Biochemist: The target is an ATPase AAA-type core domain-containing protein from Agrilactobacillus.

Target sequence: MNIALIGPHGVGKTILGKAAAKLTNLNYFSIDEARSQYFIKYGYDPRQAEQYIRQNDTVALFRYWKPYAIATMKEILPAKDSTLFDLGSGILIDPTDDEVADIQDLTAATNTRMILMLPSTDLATNKQILLKQGIYTEITEKFLTHYLSHHITKYIFYTEGHTKAENIDRLVTMIRDIQAV

Starting minibinder: QRERDEERIEEAKGEIARIIFRIPFGGPTMLILQIARKLKPENAEEVLRALEEAVERYDGEELEAAIRELLERLR

Structural biologist: Every structure and outcome here is computed, with no binding measured.

Biochemist: The first round is E10S, in binder helix 1, where glutamate rests against target R54 and hydrogen-bonds to it through the backbone. Would that mature affinity?

Structural biologist: Yes, predicted affinity improves, and this becomes the parent. Serine keeps the backbone bond and adds a side-chain bond to R54, though the benefit could also come from removing glutamate.

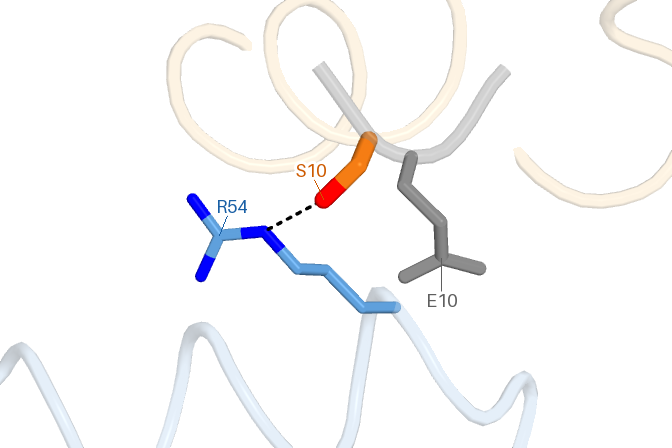
E10S beside target R54, with the old side chain gray, the new one orange and target residues blue. Throughout, dashed lines are the polar contacts of just the one model drawn; only those that persist from model to model count as bonds in the text.

Biochemist: Next, S10R replaces that serine, and L33V shortens a helix 2 leucine lying against target I53 and L61. Do they affect binding?

Structural biologist: They seem to: modelled binding weakens sharply, so the parent stays. Arginine only grazes target R54, and valine meets T58 instead. Losing leucine's hydrophobic reach may matter, but either edit could be responsible.

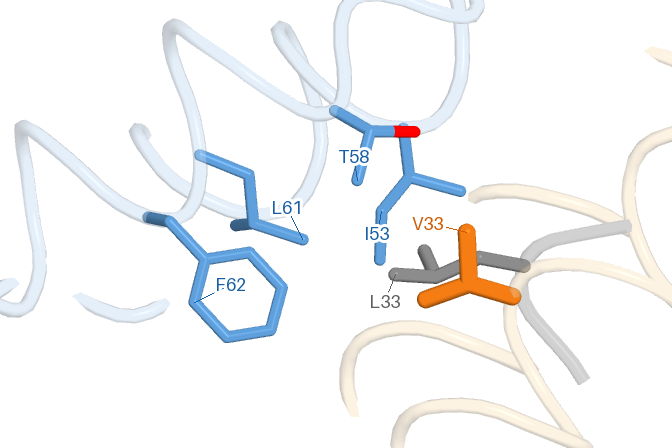
L33V with target I53, T58, L61 and F62.

Biochemist: L33F now enlarges that leucine, while F25Y changes a binder loop residue nestled against target D32, R35, F62 and W65. Does binding weaken or strengthen?

Structural biologist: It weakens greatly in the prediction, and both are dropped. F33 reaches target I53, T58, L61 and F62, but Y25 merely brushes D32 and E33. The hydroxyl or the added bulk at 33 may displace the loop's ring from its aromatic partners.

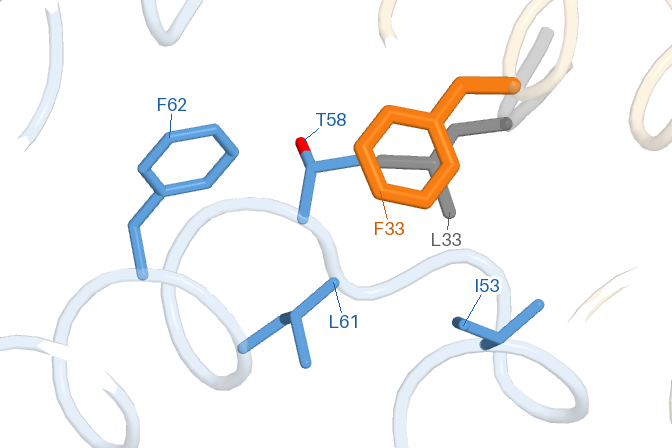
L33F with target I53, T58, L61 and F62.

Biochemist: Binder R68, in helix 4, touches target Q133 and hydrogen-bonds to its backbone. Is R68K a gain-of-binding edit?

Structural biologist: No, it is predicted to be neutral, and arginine stays. Lysine scarcely reaches Q133, and binder Q34 loses its bond to the target G134 backbone, suggesting neither bond is crucial.

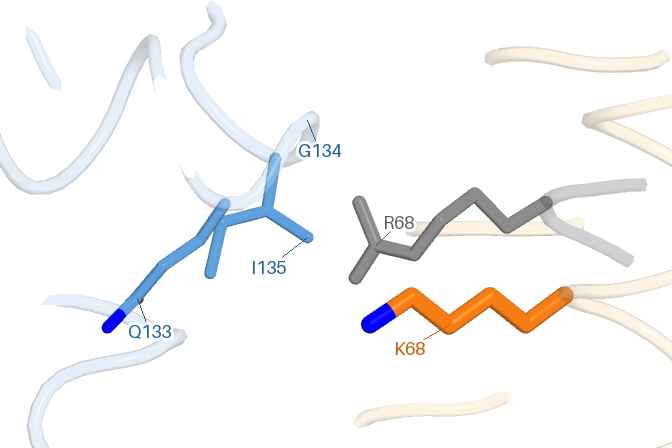
R68K near target Q133, G134 and I135.

Biochemist: Binder I20, in helix 1, touches target W65 and bonds to R35 through its backbone; binder L31, in helix 2, skims target G134 and I135. Is binding preserved, improved or reduced after I20V with L31P?

Structural biologist: Greatly reduced, the model says, so neither is kept. Valine retains both contacts, and proline meets target H9 and I135. Proline lacks a backbone amide hydrogen and may distort helix 2, though its effect isn't isolated.

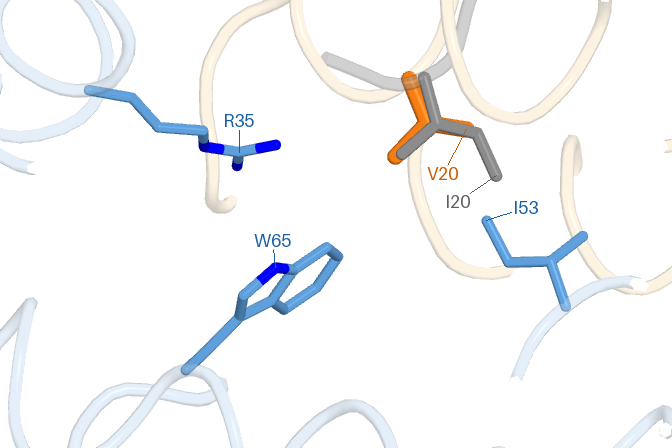
I20V with target R35, I53 and W65.

Biochemist: In helix 2, M30 lies against target F62 and I139, while binder R37 hydrogen-bonds to target T58 and the N56 backbone. Would M30E with R37D mature affinity?

Structural biologist: No, computed affinity erodes badly, and the parent stands. E30 touches target H9 instead, and D37 bonds to target N56 but loses T58. Charge on a hydrophobic patch and a shorter reach at 37 could both hurt.

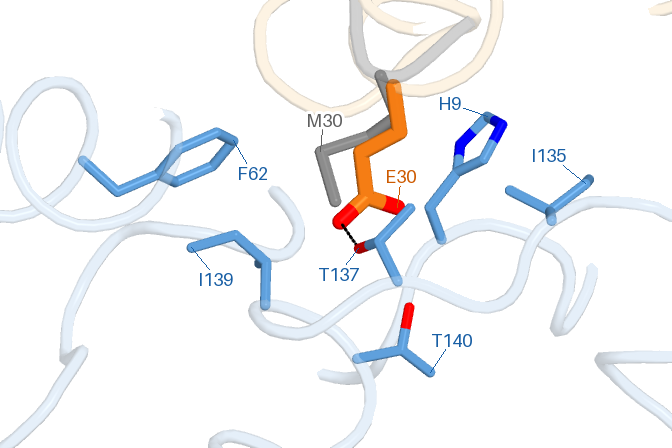
M30E with target H9, F62, I135 and I139.

Biochemist: F21E replaces a helix 1 ring touching target S36, I40 and Y44, and G27K a helix 2 glycine whose backbone bonds to target H9. Does the pair affect binding?

Structural biologist: It seems to: predicted binding improves greatly, making this the parent. E21 hydrogen-bonds to target Y44 and sits against P46, while K27 leans on target I135. A carboxylate may suit the tyrosine's polar edge, but this round can't divide the credit.

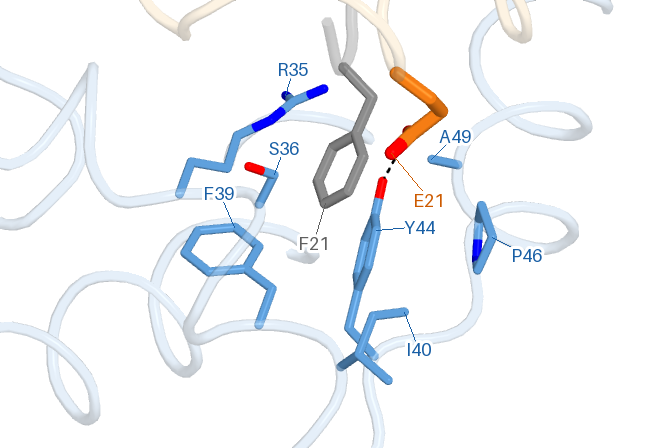
F21E with target R35, S36, I40, Y44 and P46.

Biochemist: Helix 1's G14 lightly contacts target E50 and R54, and the binder loop's I23 grazes target R35. Do G14Y and I23V weaken or strengthen binding?

Structural biologist: They weaken it severely in the model and are discarded. Tyrosine covers E50 and R54, and valine's backbone bonds to R35. However, binder R18 loses its salt bridge to target E50, and binder S10 its backbone bond to target R54. The bulky ring may crowd that stretch.

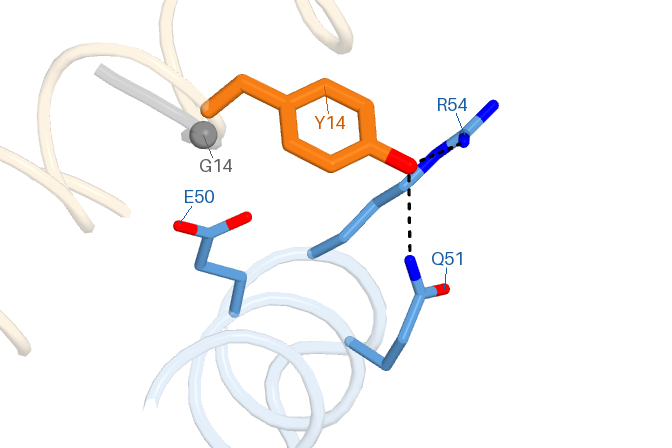
G14Y with target E50, Q51 and R54.

Biochemist: Binder L31 now rests on target I135. Does L31F gain binding?

Structural biologist: No, predicted binding is level, so leucine remains. Phenylalanine meets the same I135, and its extra size apparently adds little.

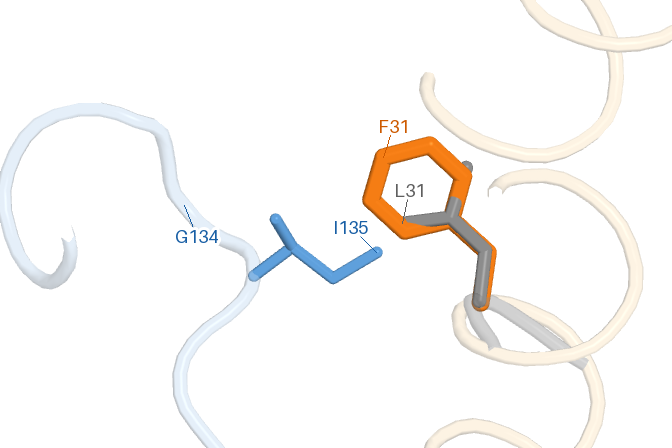
L31F beside target G134 and I135.

Biochemist: E15R changes a helix 1 residue with no lasting target contact, and E21F reverts the glutamate touching target Y44 and P46. Is binding preserved, improved or reduced?

Structural biologist: Reduced, by prediction, so the parent holds. R15 stays unengaged, and F21 returns to target S36, I40 and Y44 without the hydrogen bond. That loss is a plausible cause, although the charge reversal at 15 may contribute.

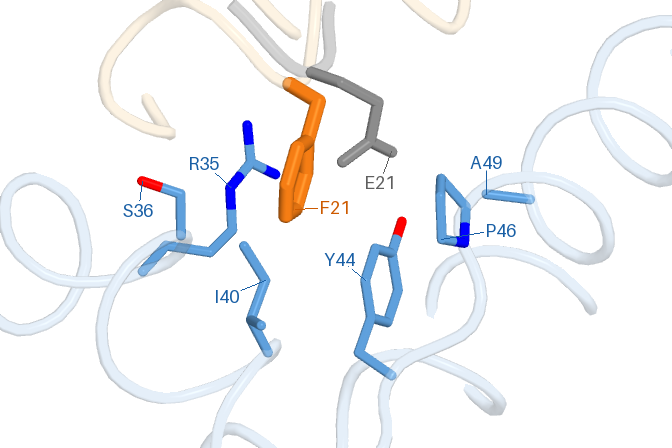
E21F with target R35, S36, I40, Y44 and P46.

Biochemist: Would E21I alone, replacing that same glutamate, mature affinity?

Structural biologist: No, expected affinity falls steeply, and glutamate stays. Isoleucine touches target S36 and Y44, but its side chain cannot hydrogen-bond. This isolates position 21 and suggests a preference for a carboxylate over hydrophobic bulk.

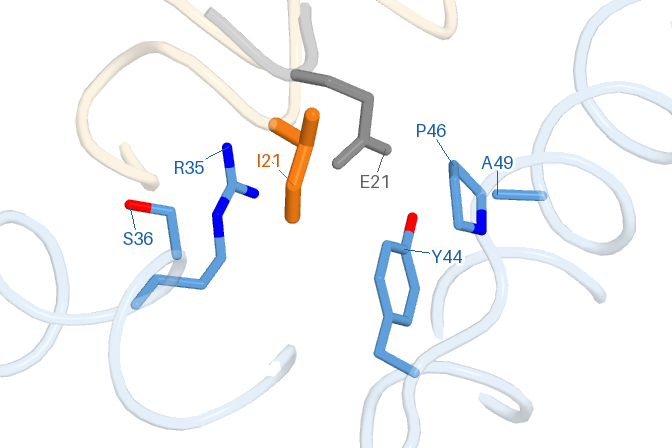
E21I with target R35, S36, Y44 and P46.

Biochemist: In helix 1, K13 lies along target R54, and binder A17 fits against target E50 and I53. Do K13L and A17L affect binding?

Structural biologist: They seem to: computed binding is far weaker, and neither carries forward. The binder can't be placed reliably, so no contacts explain it. Leucine might overfill alanine's space, or the lysine might be needed.

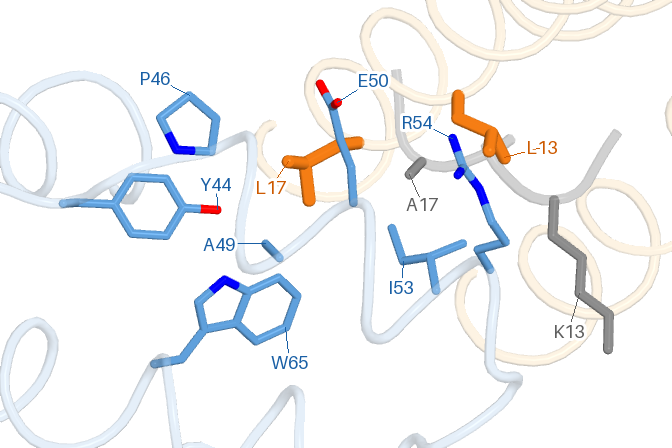
A17L and K13L near target E50, I53 and R54.

Biochemist: Binder S10 makes two hydrogen bonds to target R54. Does S10L weaken or strengthen binding?

Structural biologist: Neither; it's steady in the prediction, and serine is retained. Leucine loses both bonds but lies against R54, so packing may substitute for them.

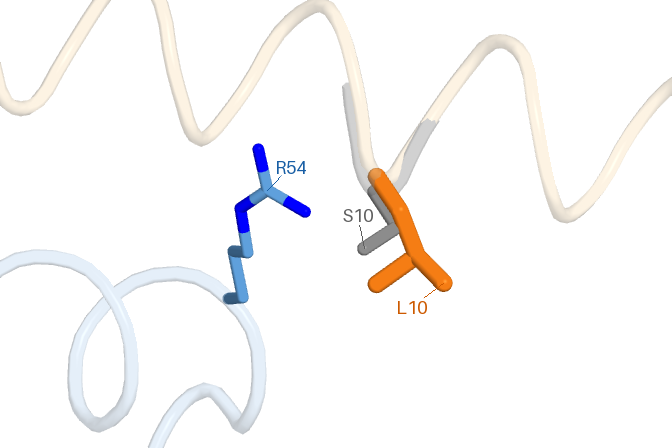
S10L beside target R54.

Biochemist: Is S10N, at that same serine, a gain-of-binding edit?

Structural biologist: No, modelled binding is about the same, leaving the parent unchanged. Asparagine makes both bonds and also rests against target R54. The position seems fairly tolerant.

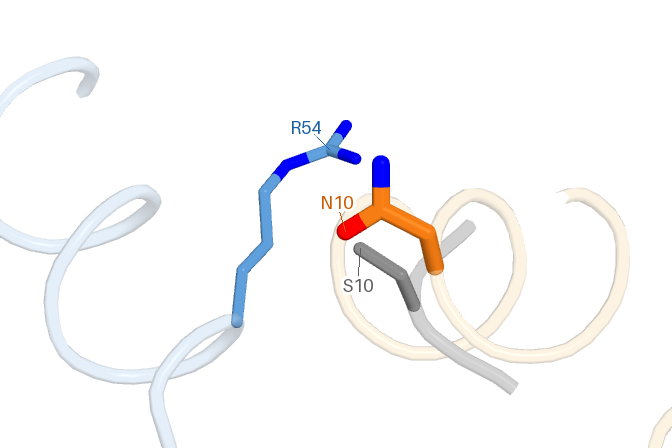
S10N beside target R54.

Biochemist: Binder I32, in helix 2, has no persistent target contact. Is binding preserved, improved or reduced after I32L?

Structural biologist: Improved, the model predicts, and this becomes the parent. Leucine also makes no stable contact, while the binder loses packing against target E33 and W65 at P24 and T29, respectively, and a backbone bond to target D32. The contacts don't explain the gain.

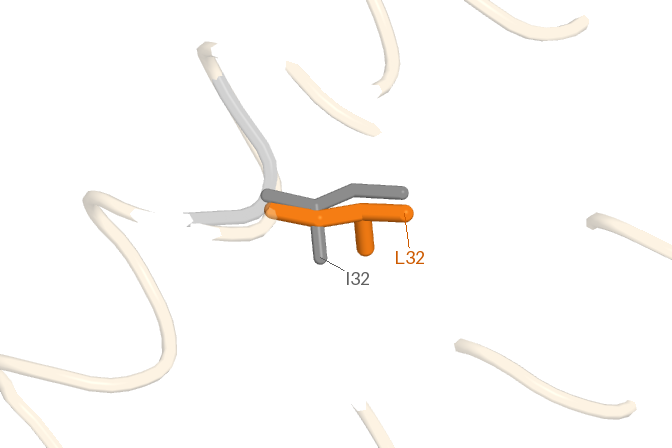
I32L, with no target residue close enough to draw.

Biochemist: Binder V47, in helix 3, likewise lacks a steady target partner. Would V47T mature affinity?

Structural biologist: No, predicted affinity stays flat, and valine is kept. Threonine is similar in size and doesn't engage the target either, which probably explains it.

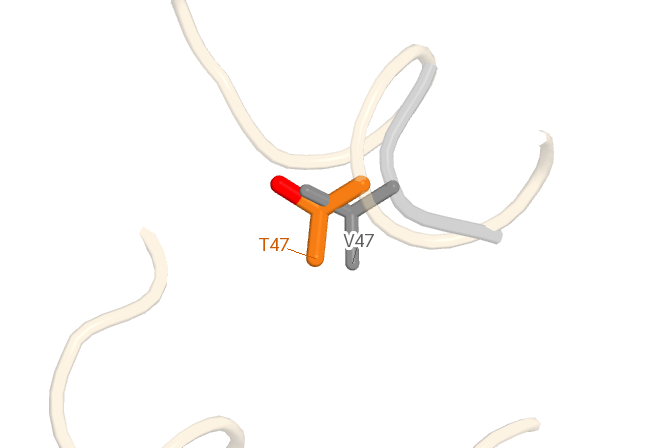
V47T, with no target residue near enough to show.

Biochemist: Which design comes out best?

Structural biologist: The one carrying E10S, F21E, G27K and I32L, which has a confidently modelled interface and is predicted to bind far better than the start.

Its sequence: QRERDEERISEAKGEIARIIERIPFGKPTMLLLQIARKLKPENAEEVLRALEEAVERYDGEELEAAIRELLERLR

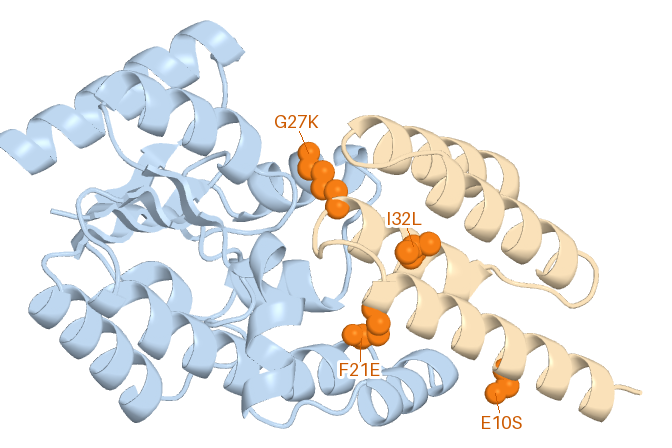
The final complex, with the target pale blue, the binder pale orange and side chains that differ from the start as orange spheres.

Biochemist: So what does this target want from a binder?

Structural biologist: The predictions most clearly favor glutamate at binder position 21, which in the final complex hydrogen-bonds to target Y44 and forms a salt bridge with R35. They also favor leucine over isoleucine at 32, for unclear reasons. At 10, facing target R54, serine beats glutamate, and leucine or asparagine does about as well as serine.

The other preferences are less certain because they come from paired edits. The hydrophobic side chains of binder F25, M30 and L33 gather around target F62, while the long, positive binder R37 reaches target N56, T58 and E138. Helix 1 seems to need small residues at 14 and 17, with K13 against target R54 and binder R18 pairing with target E50. The predictions argue against hydrophobic replacements at 21 and, more tentatively, against bulk at 14 or 17, tyrosine at 25, acids at 30 or 37, proline at 31 and resizing L33.